# Variants of a minibinder against a Flavobacteriales ankyrin repeat protein

The target was an ankyrin repeat domain-containing protein from Flavobacteriales.

Target sequence: MKKILLLTILISLTTLNANEVDIVKDSISLKSKENYSLSAEEKALIAIKTDNYTYIESAIIDGLLSPKTLVNGKPLIIHAAIQDKPEMILLLASYGAMIIDPVCEKGKSIMEYAKENNSILAQAQIIVIRA

Starting minibinder sequence: SNITKKQFIEIARQLIKAANDAKSIKDVQDIVDVAIDGYHQVKAGEQPQAALDFLKDAKEQFKDVKNTPANVAKAIEDLKKVLQGTIRLFKALN

Predicted complex (target, then binder):
Amino acid sequence: MKKILLLTILISLTTLNANEVDIVKDSISLKSKENYSLSAEEKALIAIKTDNYTYIESAIIDGLLSPKTLVNGKPLIIHAAIQDKPEMILLLASYGAMIIDPVCEKGKSIMEYAKENNSILAQAQIIVIRA
Amino acid sequence: SNITKKQFIEIARQLIKAANDAKSIKDVQDIVDVAIDGYHQVKAGEQPQAALDFLKDAKEQFKDVKNTPANVAKAIEDLKKVLQGTIRLFKALN
Repeated sequence: MKKILLLTILISLTTLNANEVDIVKDSISLKSKENYSLSAEEKALIAIKTDNYTYIESAIIDGLLSPKTLVNGKPLIIHAAIQDKPEMILLLASYGAMIIDPVCEKGKSIMEYAKENNSILAQAQIIVIRA
Repeated sequence: SNITKKQFIEIARQLIKAANDAKSIKDVQDIVDVAIDGYHQVKAGEQPQAALDFLKDAKEQFKDVKNTPANVAKAIEDLKKVLQGTIRLFKALN
């Protein structure tokens, strides 16, 4: 009697939640497929633009990104400098992105990019890290 | 006329507030000059050379800017970032 009642409740919850869970799973699956189609590198550019430090840090710790990963020919820390993101520069530097002078594929430096793009706070942050 | 690093940082914060009232490129240039003068009042052991170099570079960037409303608006925002960057250098460097 108690086992049949518990099974009936579980079936009812599973049936009602299965329809809602299937809709949510389909929505999550579509959202996951869209997110999965974005590379870790593409997600990193979005994360820099949106100050998503959590994604950048977790992606490096989980091995999805290197702090020296090139995106469109530039290390991520150069993308942060172009966008005047001093705290993102600090985060990437804390994972070793400034130990070797960060340059694009053509040899242009992070400070050259910061100056060219009028990235004033990035310039100050680069000076702090290099001191 | 020696001031402490903390006193300079407070002066720089007041200059950020003053930047919002700038009406011309000359006002922006004058605020940069006040920041440079304030730097030179800081005790020698507390004035990071990199902060002076940063302020002088900013002064050069404002030197020949035409006094137009669009340029003034941009210069005010750039000046606030220059002063914020200067504070960052003072907090982080010797």

All structures and binding outcomes described here were computed, not measured.

Design 1. The F54N/D57Y/L89F substitutions sharply reduced predicted affinity for the target. In the starting binder, F54 on helix 3 lay against target I120 and A124, L89 on helix 4 met target A124 and I127, and D57 grazed target Q123. The variant could not be placed reliably on the target. Trading a phenyl ring for a small polar amide plausibly cost packing, but any of the mutations could have contributed. The starting design remained the running best.

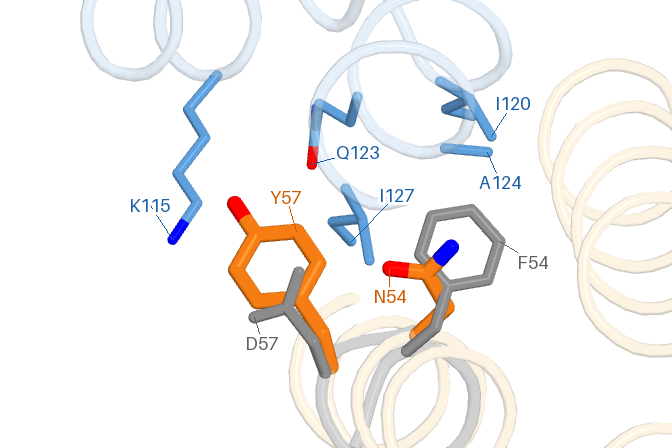
F54N/D57Y laid onto the earlier design's pose, with old side chains in gray, new ones in orange, and target K115, I120, Q123, A124 and I127 in blue. The close-ups each come from a single predicted structure, whose polar contacts are dashed; only those that persist from model to model count as bonds in the text.

Design 2. Taken together, D78T/K81R/L93R appeared to strongly disfavor predicted binding, and the set was dropped. Binder D78 had hydrogen-bonded to target N118, binder K81 had formed a salt bridge with target D84, and both had leaned on target I120. Binder L93, in a loop, had rested on target A131. No dependable complex emerged for the variant, so we cannot say which of these contacts suffered.

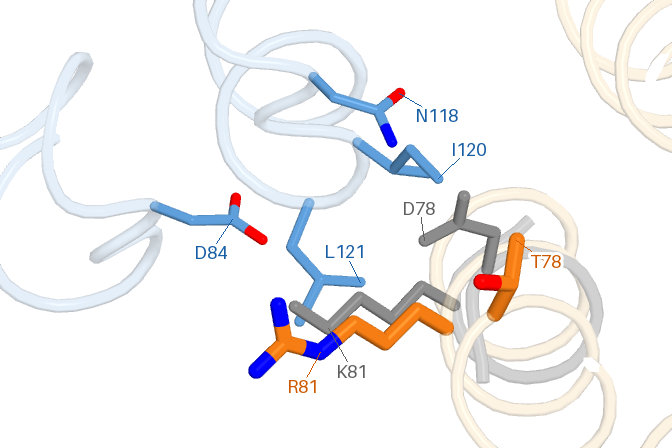
D78T/K81R with target D84, N118, I120 and L121.

Design 3. R88M versus the running best, in predicted binding: a large advantage to the variant. On binder helix 4, R88 had touched target P86, A124 and Q125, with a salt bridge to target E87 and a hydrogen bond to Q125. Methionine kept only the packing against A124 and Q125. Notice that the design improved while giving up polar contacts. Perhaps they did not repay the cost of pulling a charged group partly out of water, a cost that methionine avoids. R88M was carried forward.

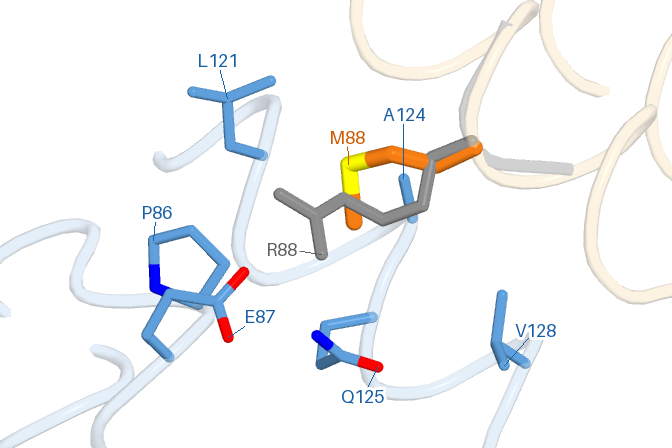
R88M with target P86, E87, L121, A124, Q125 and V128.

Design 4. The V82W substitution enhanced predicted affinity for the target. Both valine and tryptophan at this helix 4 position sat against target I120. The partner was unchanged, but the broad indole ring may have covered its nonpolar side chain more fully. V82W joined R88M in the running best.

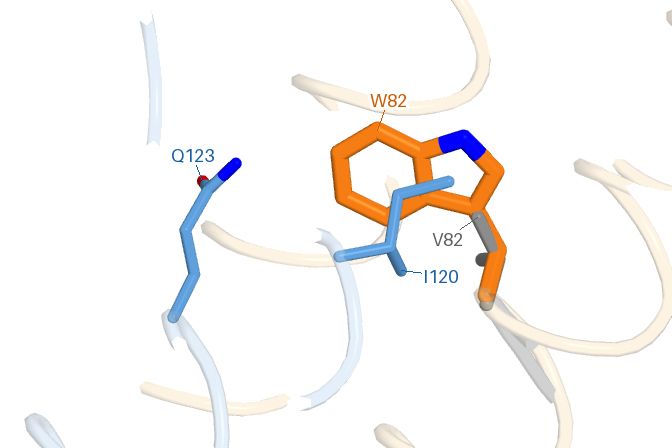
V82W beside target I120 and Q123.

Design 5. As a group, A12L/V34D/L89I appeared to favor modelled binding. Binder positions 12 and 34, on helices 1 and 2, had no lasting contact with the target before or after. Binder I89 met target A124 and I127 just as leucine had. The contacts therefore did not explain the gain, and no single mutation could claim it. All three were carried forward.

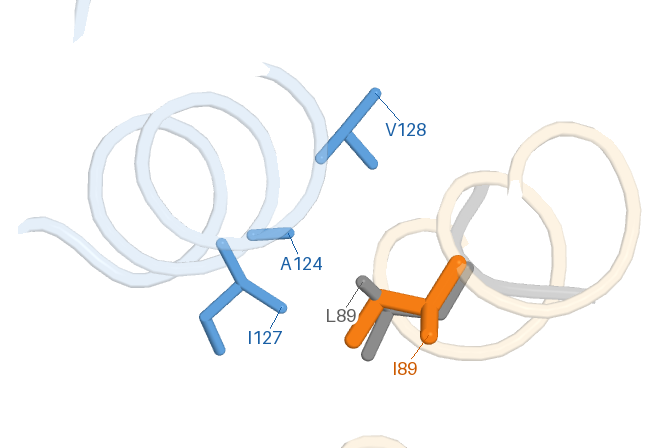
L89I with target A124, I127 and V128.

Design 6. L93K against the running best was a tie in predicted binding. Lysine gave up the loop's contact with target A131, and binder I89 lost its packing on target A124. Those losses were apparently affordable, perhaps because a lysine near the end of the chain can simply turn toward water. The running best kept L93.

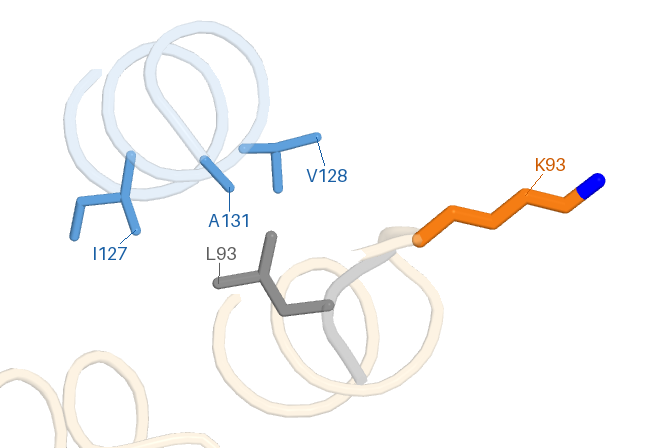
L93K with target I127, V128 and A131.

Design 7. The G85A substitution reduced computed affinity for the target. Binder G85, on helix 4, lay just within reach of target L121 and A124, and alanine brushed those residues plus target I120. Alanine usually suits a helix better than glycine does, but here even a methyl group may have hindered the helix's close approach to the target. Glycine stayed.

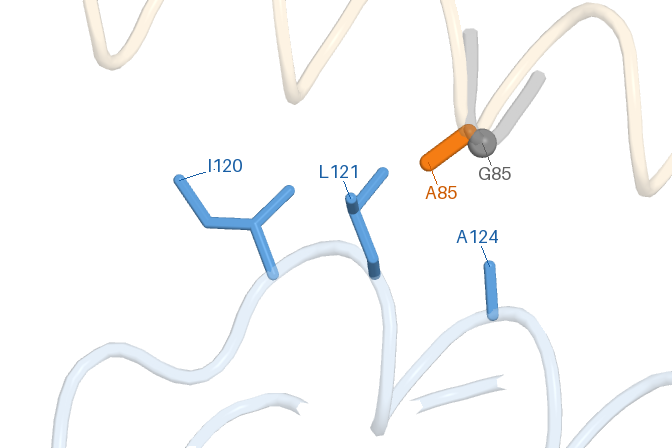
G85A with target I120, L121 and A124.

Design 8. In combination, F54Y/D57F/Q61R appeared to heavily disfavor predicted binding. All three sat on binder helix 3, where F54 had been nestled against target I120, Q123 and A124. Binder D57 had only skimmed target K115 and Q123, and binder Q61 target N118 and I120. The variant found no convincing binding arrangement. Larger side chains along one helix face may have crowded the interface, though their effects could not be separated. None was kept.

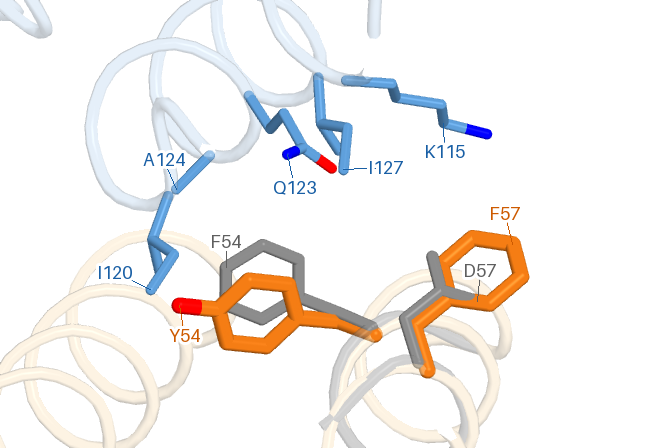
F54Y/D57F laid onto the earlier design's pose, with target K115, I120, Q123, A124 and I127.

Design 9. A18E/G45D/F90M versus the running best, in modelled binding: a tie. These binder positions lay on helix 1, in a loop and on helix 4, respectively. Neither the old nor the new residues made sustained contact with the target, which fit the neutral result. The running best was unchanged.

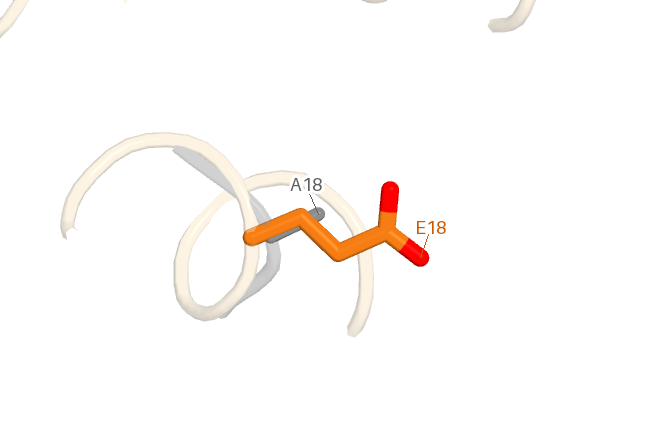
A18E, with no target residue close enough to be drawn.

Design 10. The D78L/K81M/I89F substitutions greatly reduced predicted affinity and were set aside. Binder L78 and M81 preserved the nonpolar packing around target I120 but lost the hydrogen bond to target N118 and the salt bridge to target D84. Binder F89 reached target V128 as well as A124 and I127. Elsewhere, binder Q61 picked up a hydrogen bond to target N118, while binder F54 and L93 slipped off target Q123 and A131, respectively. Lost polar pairing, a bulky ring shifting the fit, or both could have been responsible.

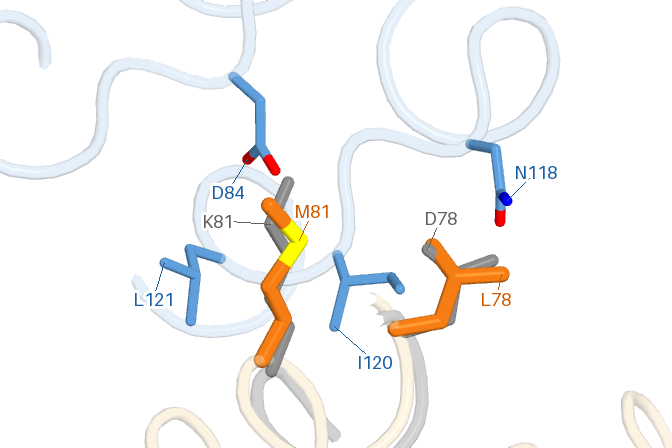
D78L/K81M with target D84, N118, I120 and L121.

Design 11. Taken on its own, I89L appeared to be binding-neutral in the prediction. It restored the binder's starting residue, and either isomer lay against target A124 and I127. This suggested that the gain in design 5 owed more to A12L, V34D or both, possibly through an effect on the binder's own fold. I89 was retained.

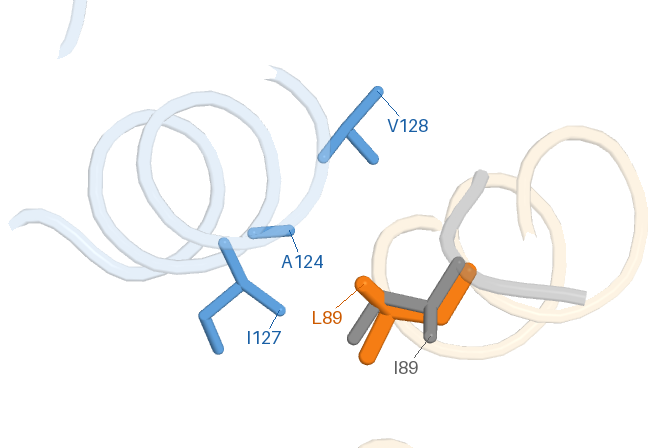
I89L with target A124, I127 and V128.

Design 12. F54L/G85I/I89L versus the running best, in predicted binding: a large advantage to the running best, which stayed in place. No trustworthy pose was obtained, so the new contacts were unknown. Since I89L alone had been neutral, suspicion fell on the other mutations. F54L removed the binder's ring from target I120, Q123 and A124, and G85I put a branched side chain where even alanine had been unfavorable.

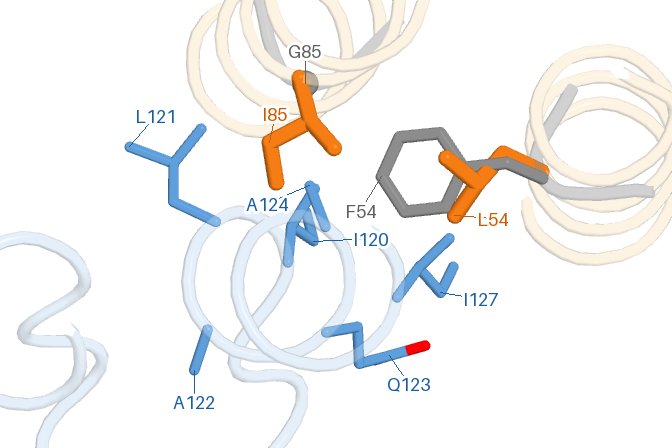
F54L/G85I laid onto the earlier design's pose, with target I120, L121, A122, Q123, A124 and I127.

Design 13. The G85M substitution reduced expected affinity for the target. Methionine packed against target L121 and A124, which glycine had hardly reached. Binder D57 also gained a salt bridge to target K115, and binder M88 traded target Q125 for V128. However, binder F54 lost target I120, and the bridge between binder K81 and target D84 broke. As with alanine, a side chain here seemed to disturb the surrounding fit, even though it made contacts of its own. G85 was kept.

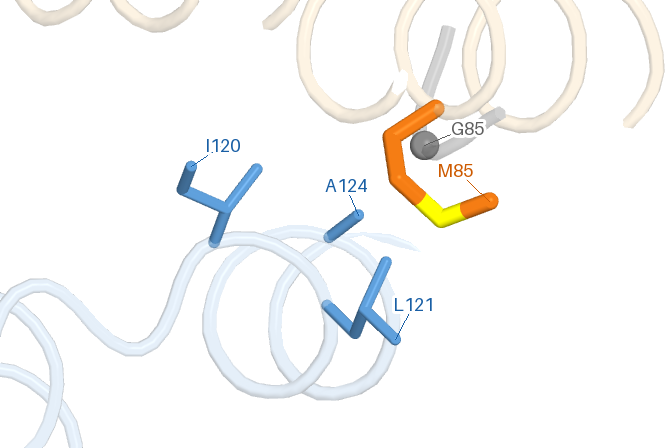
G85M with target I120, L121 and A124.

Design 14. Taken together, A18E/D57Q/W82Y appeared neutral for predicted binding. Binder E18 stayed out of the interface, Q57 formed a hydrogen bond to target Q123, and Y82 took over tryptophan's contact with target I120. Meanwhile, binder F54 lost its packing on target Q123, as did binder I89 on target A124. The gains and losses may have cancelled, or each may have mattered little. The running best stood.

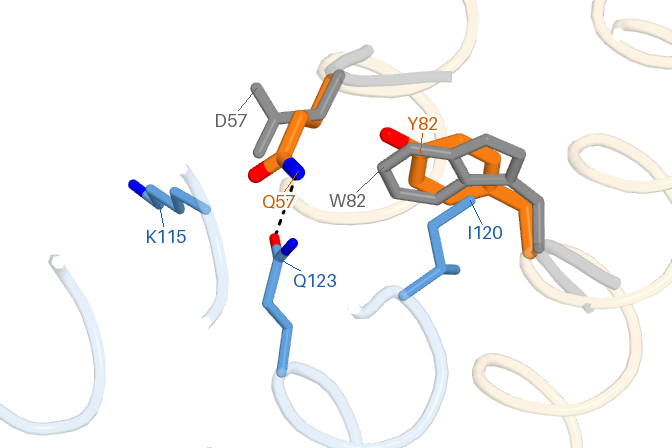
D57Q/W82Y with target K115, I120 and Q123.

Design 15. K74H against the running best came out even in computed binding. Binder K74, on helix 4, had made only glancing contact with target N118, and histidine made no consistent contact at all. So marginal an interaction probably contributed little. The mutation was not adopted.

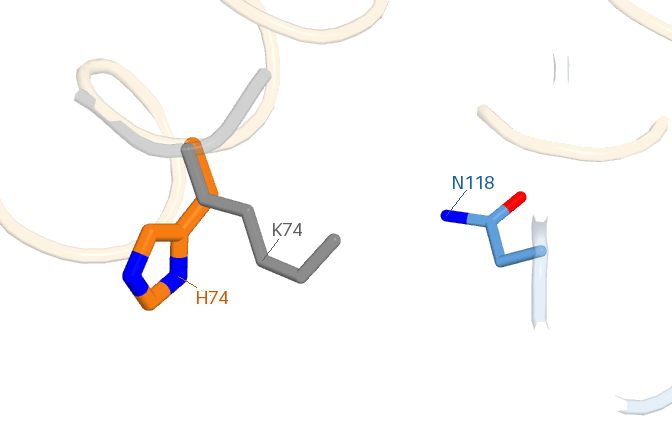
K74H near target N118.

Design 16. The A50S/D57E/I89L substitutions were neutral with respect to predicted affinity. On binder helix 3, S50 grazed target I127 as alanine had, while the longer E57 formed a salt bridge with target K115. Binder L89 again met target A124 and I127. The added bridge brought no evident benefit, perhaps because water competes well for charges at the rim of an interface. None of these mutations was carried forward.

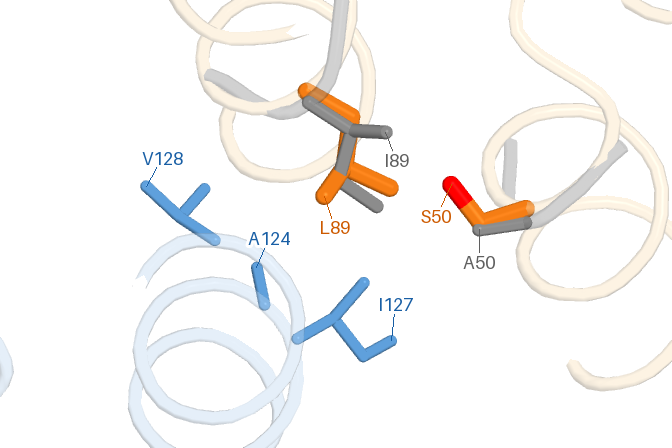
A50S/I89L with target A124, I127 and V128.

Design 17. Taken on its own, W82Y appeared to leave modelled binding unchanged. Tyrosine still lay against target I120, although binder F54 and I89 lost their packing on target Q123 and A124, as in design 14. With tryptophan ahead of valine and level with tyrosine, the position seemed to reward a large aromatic side chain of either kind. W82 remained.

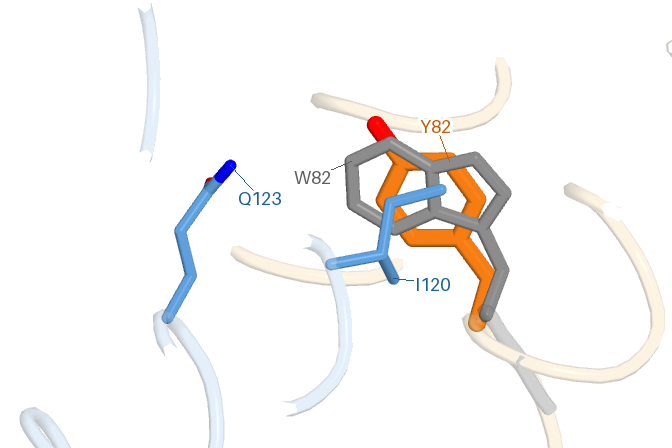
W82Y beside target I120 and Q123.

The best design overall was design 5, which carried A12L/V34D/V82W/R88M/L89I relative to the start. It ranked far above the starting design in predicted binding, and its interface was modelled with confidence.

Final sequence: SNITKKQFIEILRQLIKAANDAKSIKDVQDIVDDAIDGYHQVKAGEQPQAALDFLKDAKEQFKDVKNTPANVAKAIEDLKKWLQGTIMIFKALN

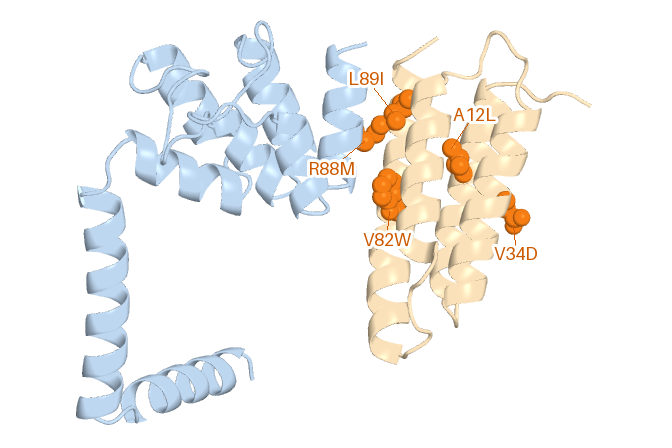
The whole final complex, with the target in pale blue, the binder in pale orange, and side chains that differ from the start as orange spheres.

So what did this target want from a binder? The predictions favored nonpolar coverage of the target's helical stretch from I120 to V128, supplied mainly by binder helix 4. On the binder, that meant tryptophan or tyrosine at 82 against target I120, methionine at 88 against target A124 and Q125, and isoleucine or leucine at 89 against target A124 and I127. Binder A92 met target V128 but was never varied, while binder L93, beside target A131, tolerated a change to lysine.

The predictions also favored keeping binder F54 against target I120 and A124, with binder D78 and K81 paired to target N118 and D84. Every design that replaced any of these fared far worse, although each carried several mutations, so their individual importance remained an inference. Away from the interface, binder L12 and D34 were worth keeping as a pair, for reasons the contacts did not reveal.

The clearest things to avoid on the binder were arginine at 88 and, judging from the replacements tried, anything larger than glycine at 85. Designs with new polar contacts from binder position 57 showed no predicted gain. Against this target, a close nonpolar fit with the existing polar pairs at 78 and 81 seemed to matter more than adding contacts.